Shaping a minibinder against a DUF3828 domain

A phenylalanine projecting from a helix stands out in a site otherwise made of strands and loops. It belongs to our target, a DUF3828 domain-containing protein from Acidobacteriota.

Target sequence: MIKAGRASLCAIIALCFFTSLWSQESADDSLPKVALVADNVGPRQIEELTSKSVPRDYAYAWKTMAEALEGNRPNLLGAYFTGFAKDNLVQRIADQKRTGIHTRYVDQGHKLEAIFYSPAGDAMQLRDRARLEIQIMDGSSVIHREQVNLQYLVLMTPGADRWLVRDLETTPEVHP

Starting binder, 80 residues: SIKKIFKEIEKEFKKLEKKVKGNKDMDLEDVLDLLDKILFKKSLDDFEDNYGDEFDDYAEEFMGMKFKLYAQIIEVVDKR

The predicted pose of the binder on its target:
């Protein structure tokens, strides 16, 4: 009686339990908060799935970048970065290693505005207004701390199963 | 001067644009890699290293140009 039918039921229950745990873990508070505004993006109209996947993938890109910069681990970047953005971050980590520092971000949120969505749906340009505390670390010592409001110009392109950040560069902040 | 560098980037961009219009086998990733090389050669870091205080006057213009050139070349690829 512990044949395929009952074993399948137990496996299904266990799988559902593990799936529930994984879903709860992926929604933890350590993930950067990203709010997407796409009301006026064009020329392509944003799809509902894209409007959910872009801010999710951008949040994971920031989490990944923060981990890579804090740990001096450039090999993490390929999960969410490509092109110029990846190359710049790899170089930034090489510079950190050479000078004996690392960077820690305290992410306080992102207001992400979609500005351009290509007709083919294969590129999106966005403006990110990010609120961050940036800490420069020497070992466990914070040697510099700065609260910033930064604006980023962002280019994202699809990868196999997620959006990737291809360009991520600060613009000069304009203060009234 | 930084204005000369901007003109060189525009010139290189026009060459890329023409090449892309004439070659439908170049996918978006290939085209963006080529544009990145044009822009990376003239990156903000190169401007700051070579032009110092003059760089601050043009940094916003440079970033605006990059944003515009990405949109332009992406539309060229999509409209072929």
């Amino acid at each position: 009686m512990i044949k395929a039918g009952r074993a399948s039921l137990c496996a299904i229950i266990a799988l559902c339990f593990f799936t529930s745990l994984w879903s709860q873990e992926s929604a933890d508070d350590s993930l950067p908060k990203v709010a997407l505004v796409a009301d006026n993006v064009g020329p392509r109209q944003i799809e509902e799935l894209t409007s959910k996947s872009v801010p999710r993938d951008y949040a994971y890109a920031w989490k990944t970048m923060a981990e890579a910069l804090e740990g001096n681990r450039p090999n993490l970047l390929g999960a969410y970065f490509t092109g110029f953005a990846k190359d710049n971050l790899v170089q930034r980590i090489a510079d950190q290693k050479r000078t004996g520092i690392h960077t820690r971000y305290v992410d306080q949120g992102h207001k992400l505005e979609a500005i351009f969505y290509s007709p083919a749906g294969d590129a999106m340009q966005l403006r990110d207004r990010a609120r961050l505390e940036i800490q420069i670390m020497d070992g466990s010592s914070v040697i510099h701390r700065e609260q910033v409001n930064l604006q980023y110009l962002v280019l994202m392109t699809p990868g196999a199963d997620r959006w990737l950040v291809r360009d991520l560069e600060t613009t000069p902040e304009v203060h009234p | 001067s930084i204005k000369k560098i901007f003109k060189e980037i525009e010139k290189e961009f026009k060459k890329l644009e023409k090449k892309v219009k004439g070659n439908k086998d170049m996918d978006l990733e290939d085209v963006l890699d080529l544009l990145d090389k044009i822009l990376f050669k003239k990156s903000l870091d190169d401007f700051e290293d070579n032009y110092g205080d003059e760089f601050d006057d043009y940094a916003e213009e440079f970033m605006g140009m990059k944003f515009k050139l990405y949109a332009q070349i992406i539309e060229v690829v999509d409209k072929r």

The binder meets the target with two helices. Helix 2 lies against that phenylalanine, F84, and forms salt bridges from D33 and D36 to target R166. Helix 4 runs from target P172 across the strands to the loop bearing A120 and D122.

All structures here are computed, and each mutation's effect is inferred from those predictions rather than measured. Each design is built on, and compared with, the best so far, called the reference.

1. If E60W is made, the binder is predicted to bind the target worse. E60, on helix 4, rests against target P172, whereas tryptophan contacts H175 and P176 at the end of the target chain. That possibly mobile tail may offer a large ring little support.

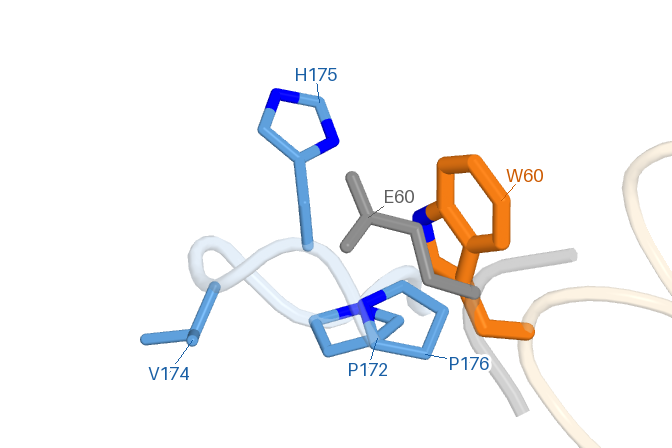
E60W near target P172, H175 and P176, with the old side chain gray, the new one orange and target residues blue. These views use one predicted model apiece and draw its polar contacts as dashes; some don't hold up in repeat predictions, and the text doesn't count them.

2. With F40V applied, predicted binding is maintained. Valine on helix 2 still touches target F84, as phenylalanine does, so an aromatic pair seems unnecessary. The reference keeps F40.

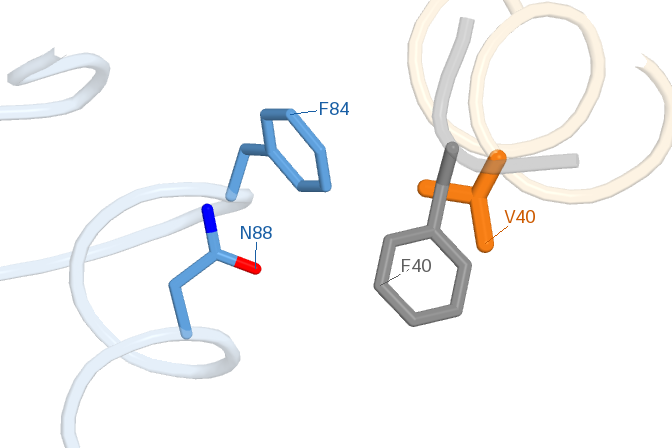
F40V beside target F84 and N88.

3. As far as predicted binding goes, F40E is neutral. Even glutamate lies against target F84, suggesting that this position tolerates quite different chemistry. The reference is unchanged.

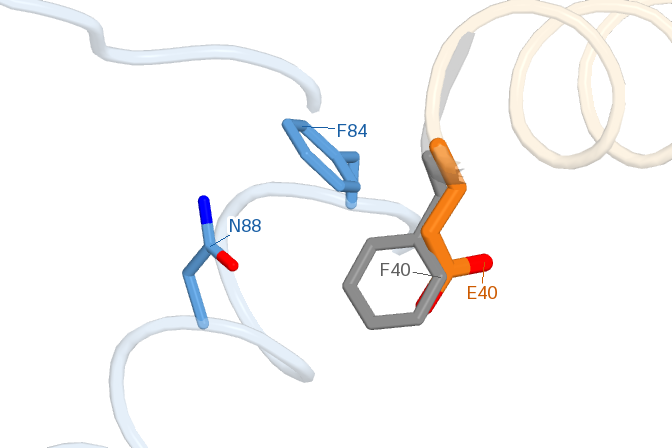
F40E beside target F84 and N88.

4. Y70Q: modelled binding improves greatly over the reference. Tyrosine on helix 4 leans on target L155 and D167, while glutamine hydrogen-bonds to Q125 and D167. An amide can both donate and accept hydrogen bonds, which probably suits this polar patch better than a bulky ring does. Elsewhere, binder E29 gains a backbone hydrogen bond with target R166, binder L32 reaches L155 and binder F67 reaches V154, although D36 loses its salt bridge. This design becomes the reference.

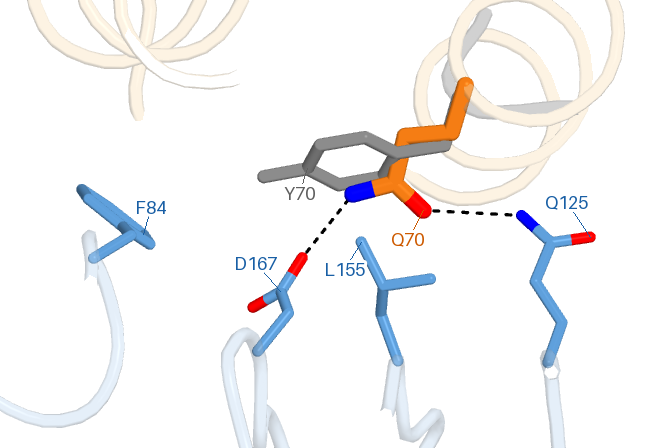
Y70Q among target Q125, L155 and D167.

5. In the L32D variant, the predicted interaction is greatly weakened. Leucine on helix 2 nestles against target L155 and R166; aspartate forms a salt bridge to R166 but gives up L155. The binder shifts, bringing its L35, L39 and K66 onto target F84, while its E29 and D33 lose their bonds to R166 and its L28 leaves D122. The new charge pair appears a poor trade for hydrophobic packing, and L32 stays.

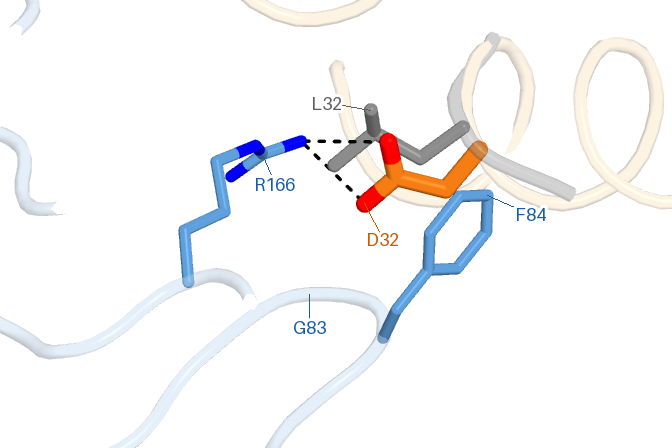
L32D near target F84 and R166, with the old binder laid onto the new pose.

6. After F40M, K66L and A71V, the binder is expected to hold the target more loosely than the reference does. M40 keeps target F84 and adds target K3, and V71 touches target F116 as alanine does. K66, however, forms salt bridges to target D167 and E169, whereas leucine finds no lasting partner. Binder E75 also loses target F116, and binder D78 loses A120. The missing salt bridges are a plausible cause, though no mutation is isolated. None is kept.

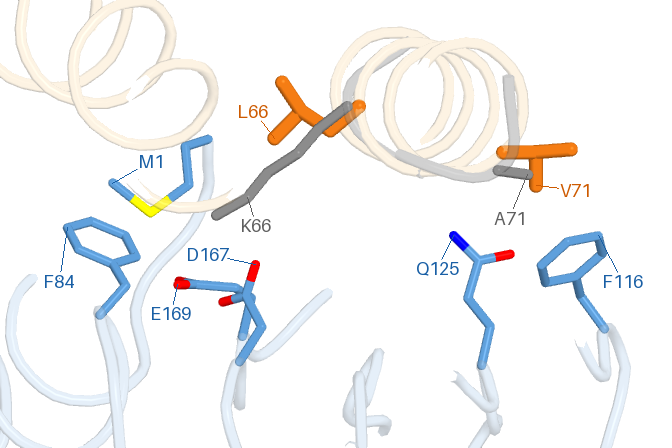
K66L and A71V with target F116, D167 and E169.

7. If L28E is made, the model has the binder binding worse. L28, on helix 2, sits against target D122. Glutamate puts a negative charge beside that aspartate, and the two probably repel. L28 stays.

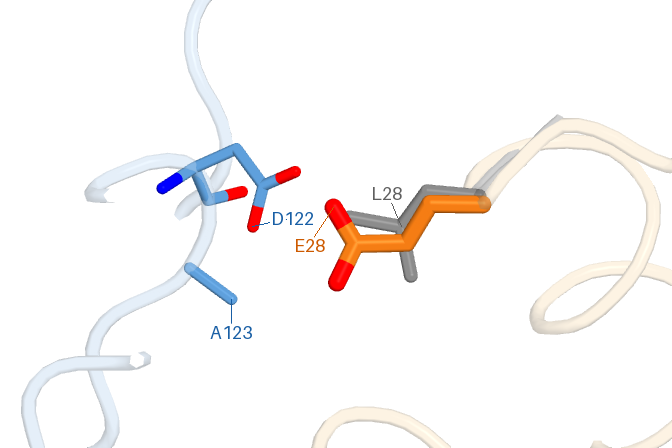
L28E next to target D122 and A123.

8. With D33L, K66T and E75R applied, computed binding is sharply reduced. L33 only grazes target R166, where aspartate makes a salt bridge. T66 touches target L153 in place of lysine's bridges to D167 and E169, and R75 keeps target F116 while adding P43. The binder moves, and its M63, F67 and D78 each lose contacts. Removing charge pairs from both helices probably matters, but the blame cannot be divided. The reference stands.

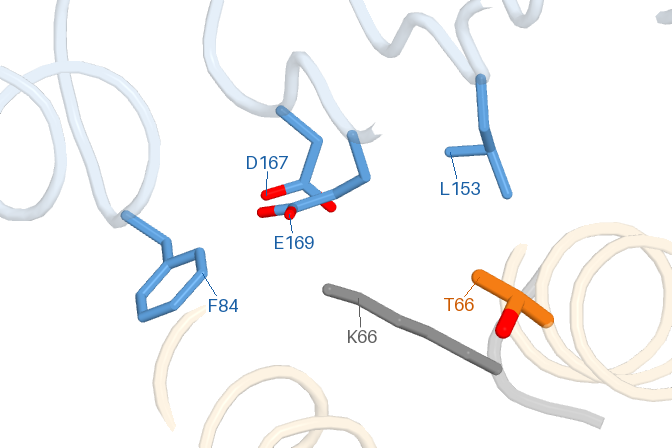
K66T with target L153, D167 and E169.

9. As far as predicted binding goes, D78M is strongly detrimental. D78, near the end of helix 4, touches target P119 and A120 and hydrogen-bonds to the A120 backbone, despite lying near the like-charged D122. Methionine removes that repulsion but retains only P119. The hold on A120 seems worth more than the relief, and the mutation is dropped.

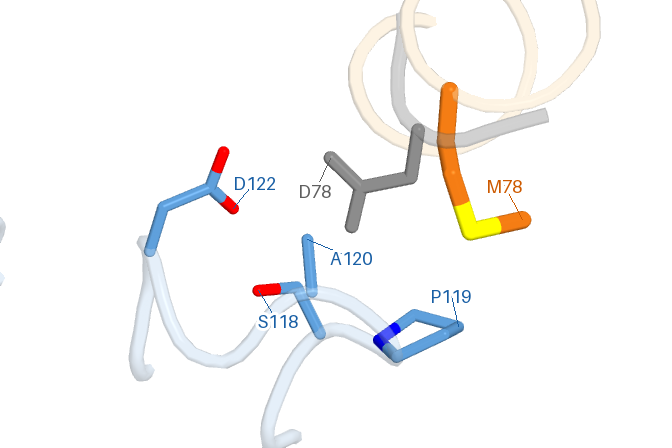
D78M at target P119, A120 and D122.

10. D36E, L39M and D78N: predicted binding improves over the reference. Asparagine preserves aspartate's loop contacts, including the bond to the target A120 backbone, and replaces the repulsion with a hydrogen bond to D122. E36 still touches target F84 but lies near the acidic D167 and E169, and position 39 has no stable contact before or after. Binder E29 gains packing against target R166 and binder E75 against P119, while F40 leaves F84. D78N is the likeliest contributor, though it is not tested alone. All three mutations enter the reference.

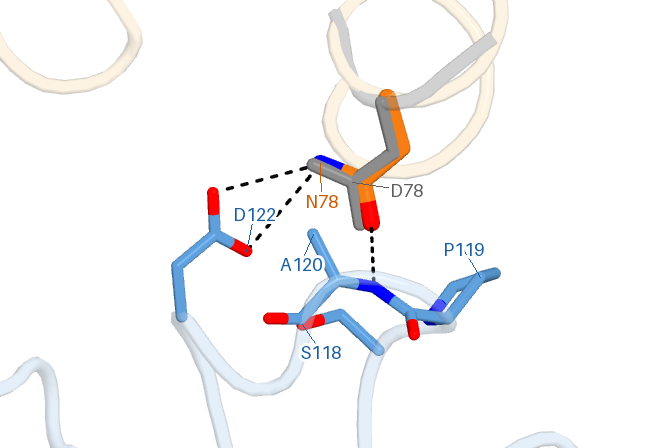
D78N at target P119, A120 and D122.

11. In the variant with L32V, E36F and F67L, the modelled interaction is weakened. The shorter V32 hardly reaches target L155, while F36 stays on F84. L67 keeps the backbone hydrogen bond with target Q125 and the packing against Q125 and L153, but trades V154 and D167 for I115. Binder E29 loses its hydrogen bond to target R166, as does Q70 to D167. Smaller side chains at 32 and 67 may fit the strands less well, though the effects cannot be separated. None is kept.

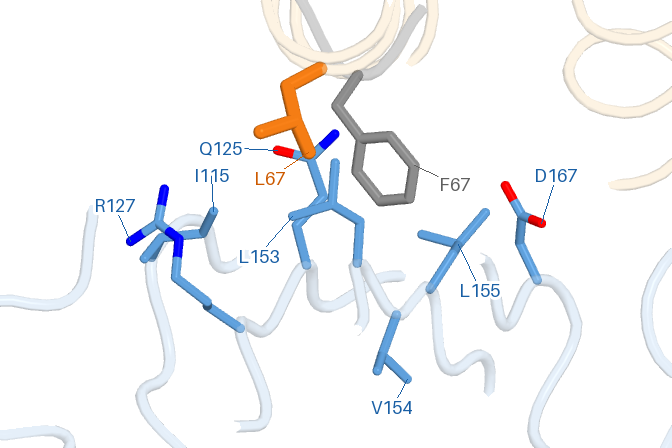
F67L among target I115, Q125, L153, V154 and D167.

12. After A59F, F67Y and N78V, the binder is predicted to hold on far more loosely than the reference does. In the reference, A59 touches target P172, F67 lies on the strands and N78 bonds to the loop. The variant cannot be placed reliably, so its contacts offer no explanation, although valine's side chain could not make asparagine's hydrogen bonds. The reference stands.

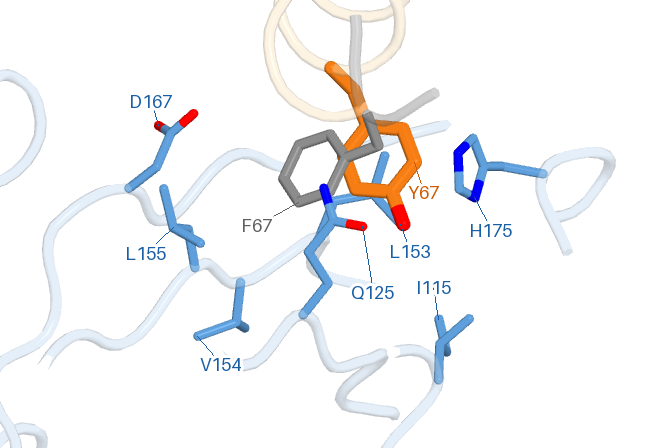
F67Y with target Q125, L153, V154 and D167.

13. If E75L is made, the binder is expected to bind about equally well. Both side chains lie against target F116 and P119, so the charge at this helix 4 position seems to matter little. E75 stays.

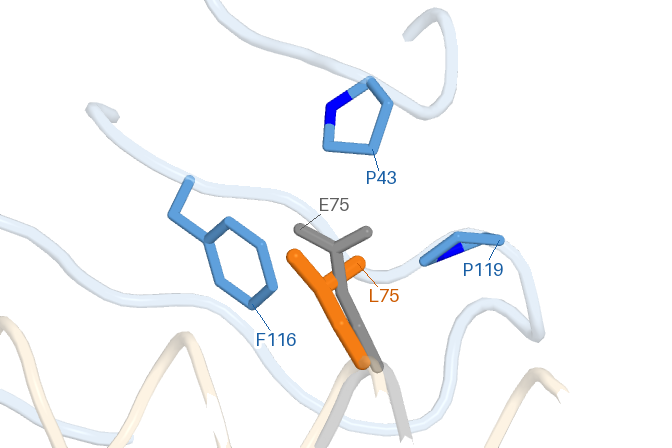
E75L beside target F116 and P119.

14. With M26L applied, modelled binding is maintained. Neither residue at this binder loop position makes a persistent target contact, which fits the result. M26 stays.

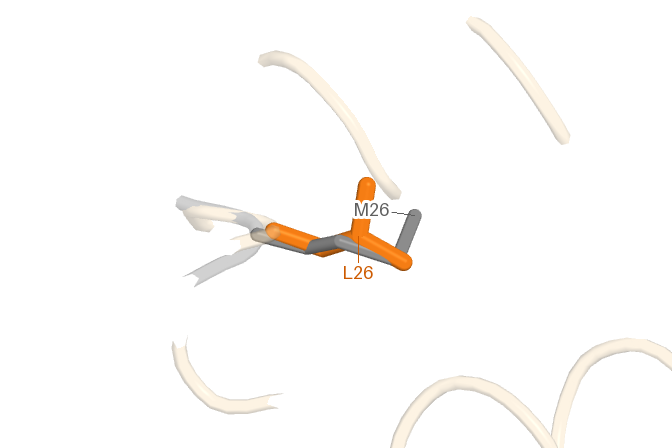
M26L, with no target residue close enough to draw.

15. As far as predicted binding goes, N50L is detrimental. Neither residue at this helix 3 position engages the target, yet the binder shifts. Its L28 leaves target D122, its E29 swaps a backbone bond and packing with R166 for a salt bridge, and its E60 gains R127 and T171. Direct contacts do not explain the shift; an effect on the binder's own fold is possible. N50 stays.

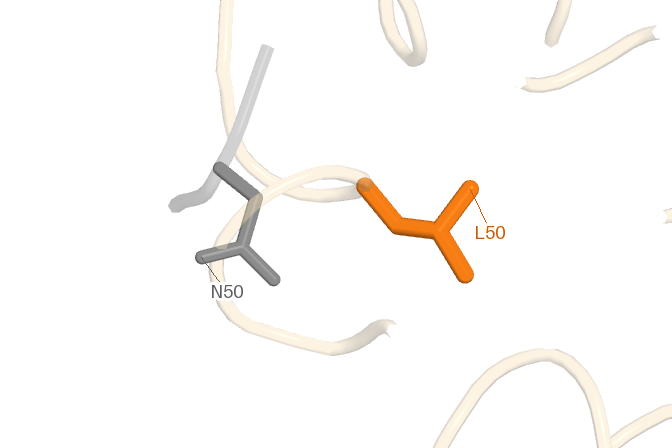
N50L, with the old binder laid onto the new pose and no target residue close enough to draw.

The best overall is design 10, carrying D36E, L39M, Y70Q and D78N. It is predicted to bind far better than the starting binder, with a confidently modelled interface.

Final sequence: SIKKIFKEIEKEFKKLEKKVKGNKDMDLEDVLDLLEKIMFKKSLDDFEDNYGDEFDDYAEEFMGMKFKLQAQIIEVVNKR

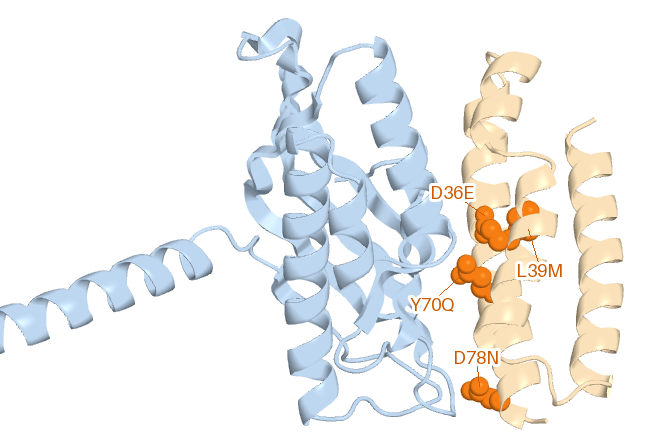
The final complex, with the target pale blue, the binder pale orange and the side chains that differ from the start as orange spheres.

What, then, does this target want? The predictions favor neutral amides at its polar patches: glutamine at binder position 70, linking target Q125 and D167, and probably asparagine at 78, linking the A120 backbone and D122. They favor leucine at 32 against target L155, and leucine over an acid at 28 beside D122. On the weaker evidence of combined mutations, they also favor binder F67 on the strands, D33 opposite target R166 and K66 opposite D167 and E169.

Binder positions 26, 40 and 75 tolerate the single mutations tried. The changes to avoid are acids at 28 or 32, hydrophobic residues at 78, tryptophan at 60, leucine at 50 and, probably, removal of the charges at 33 and 66.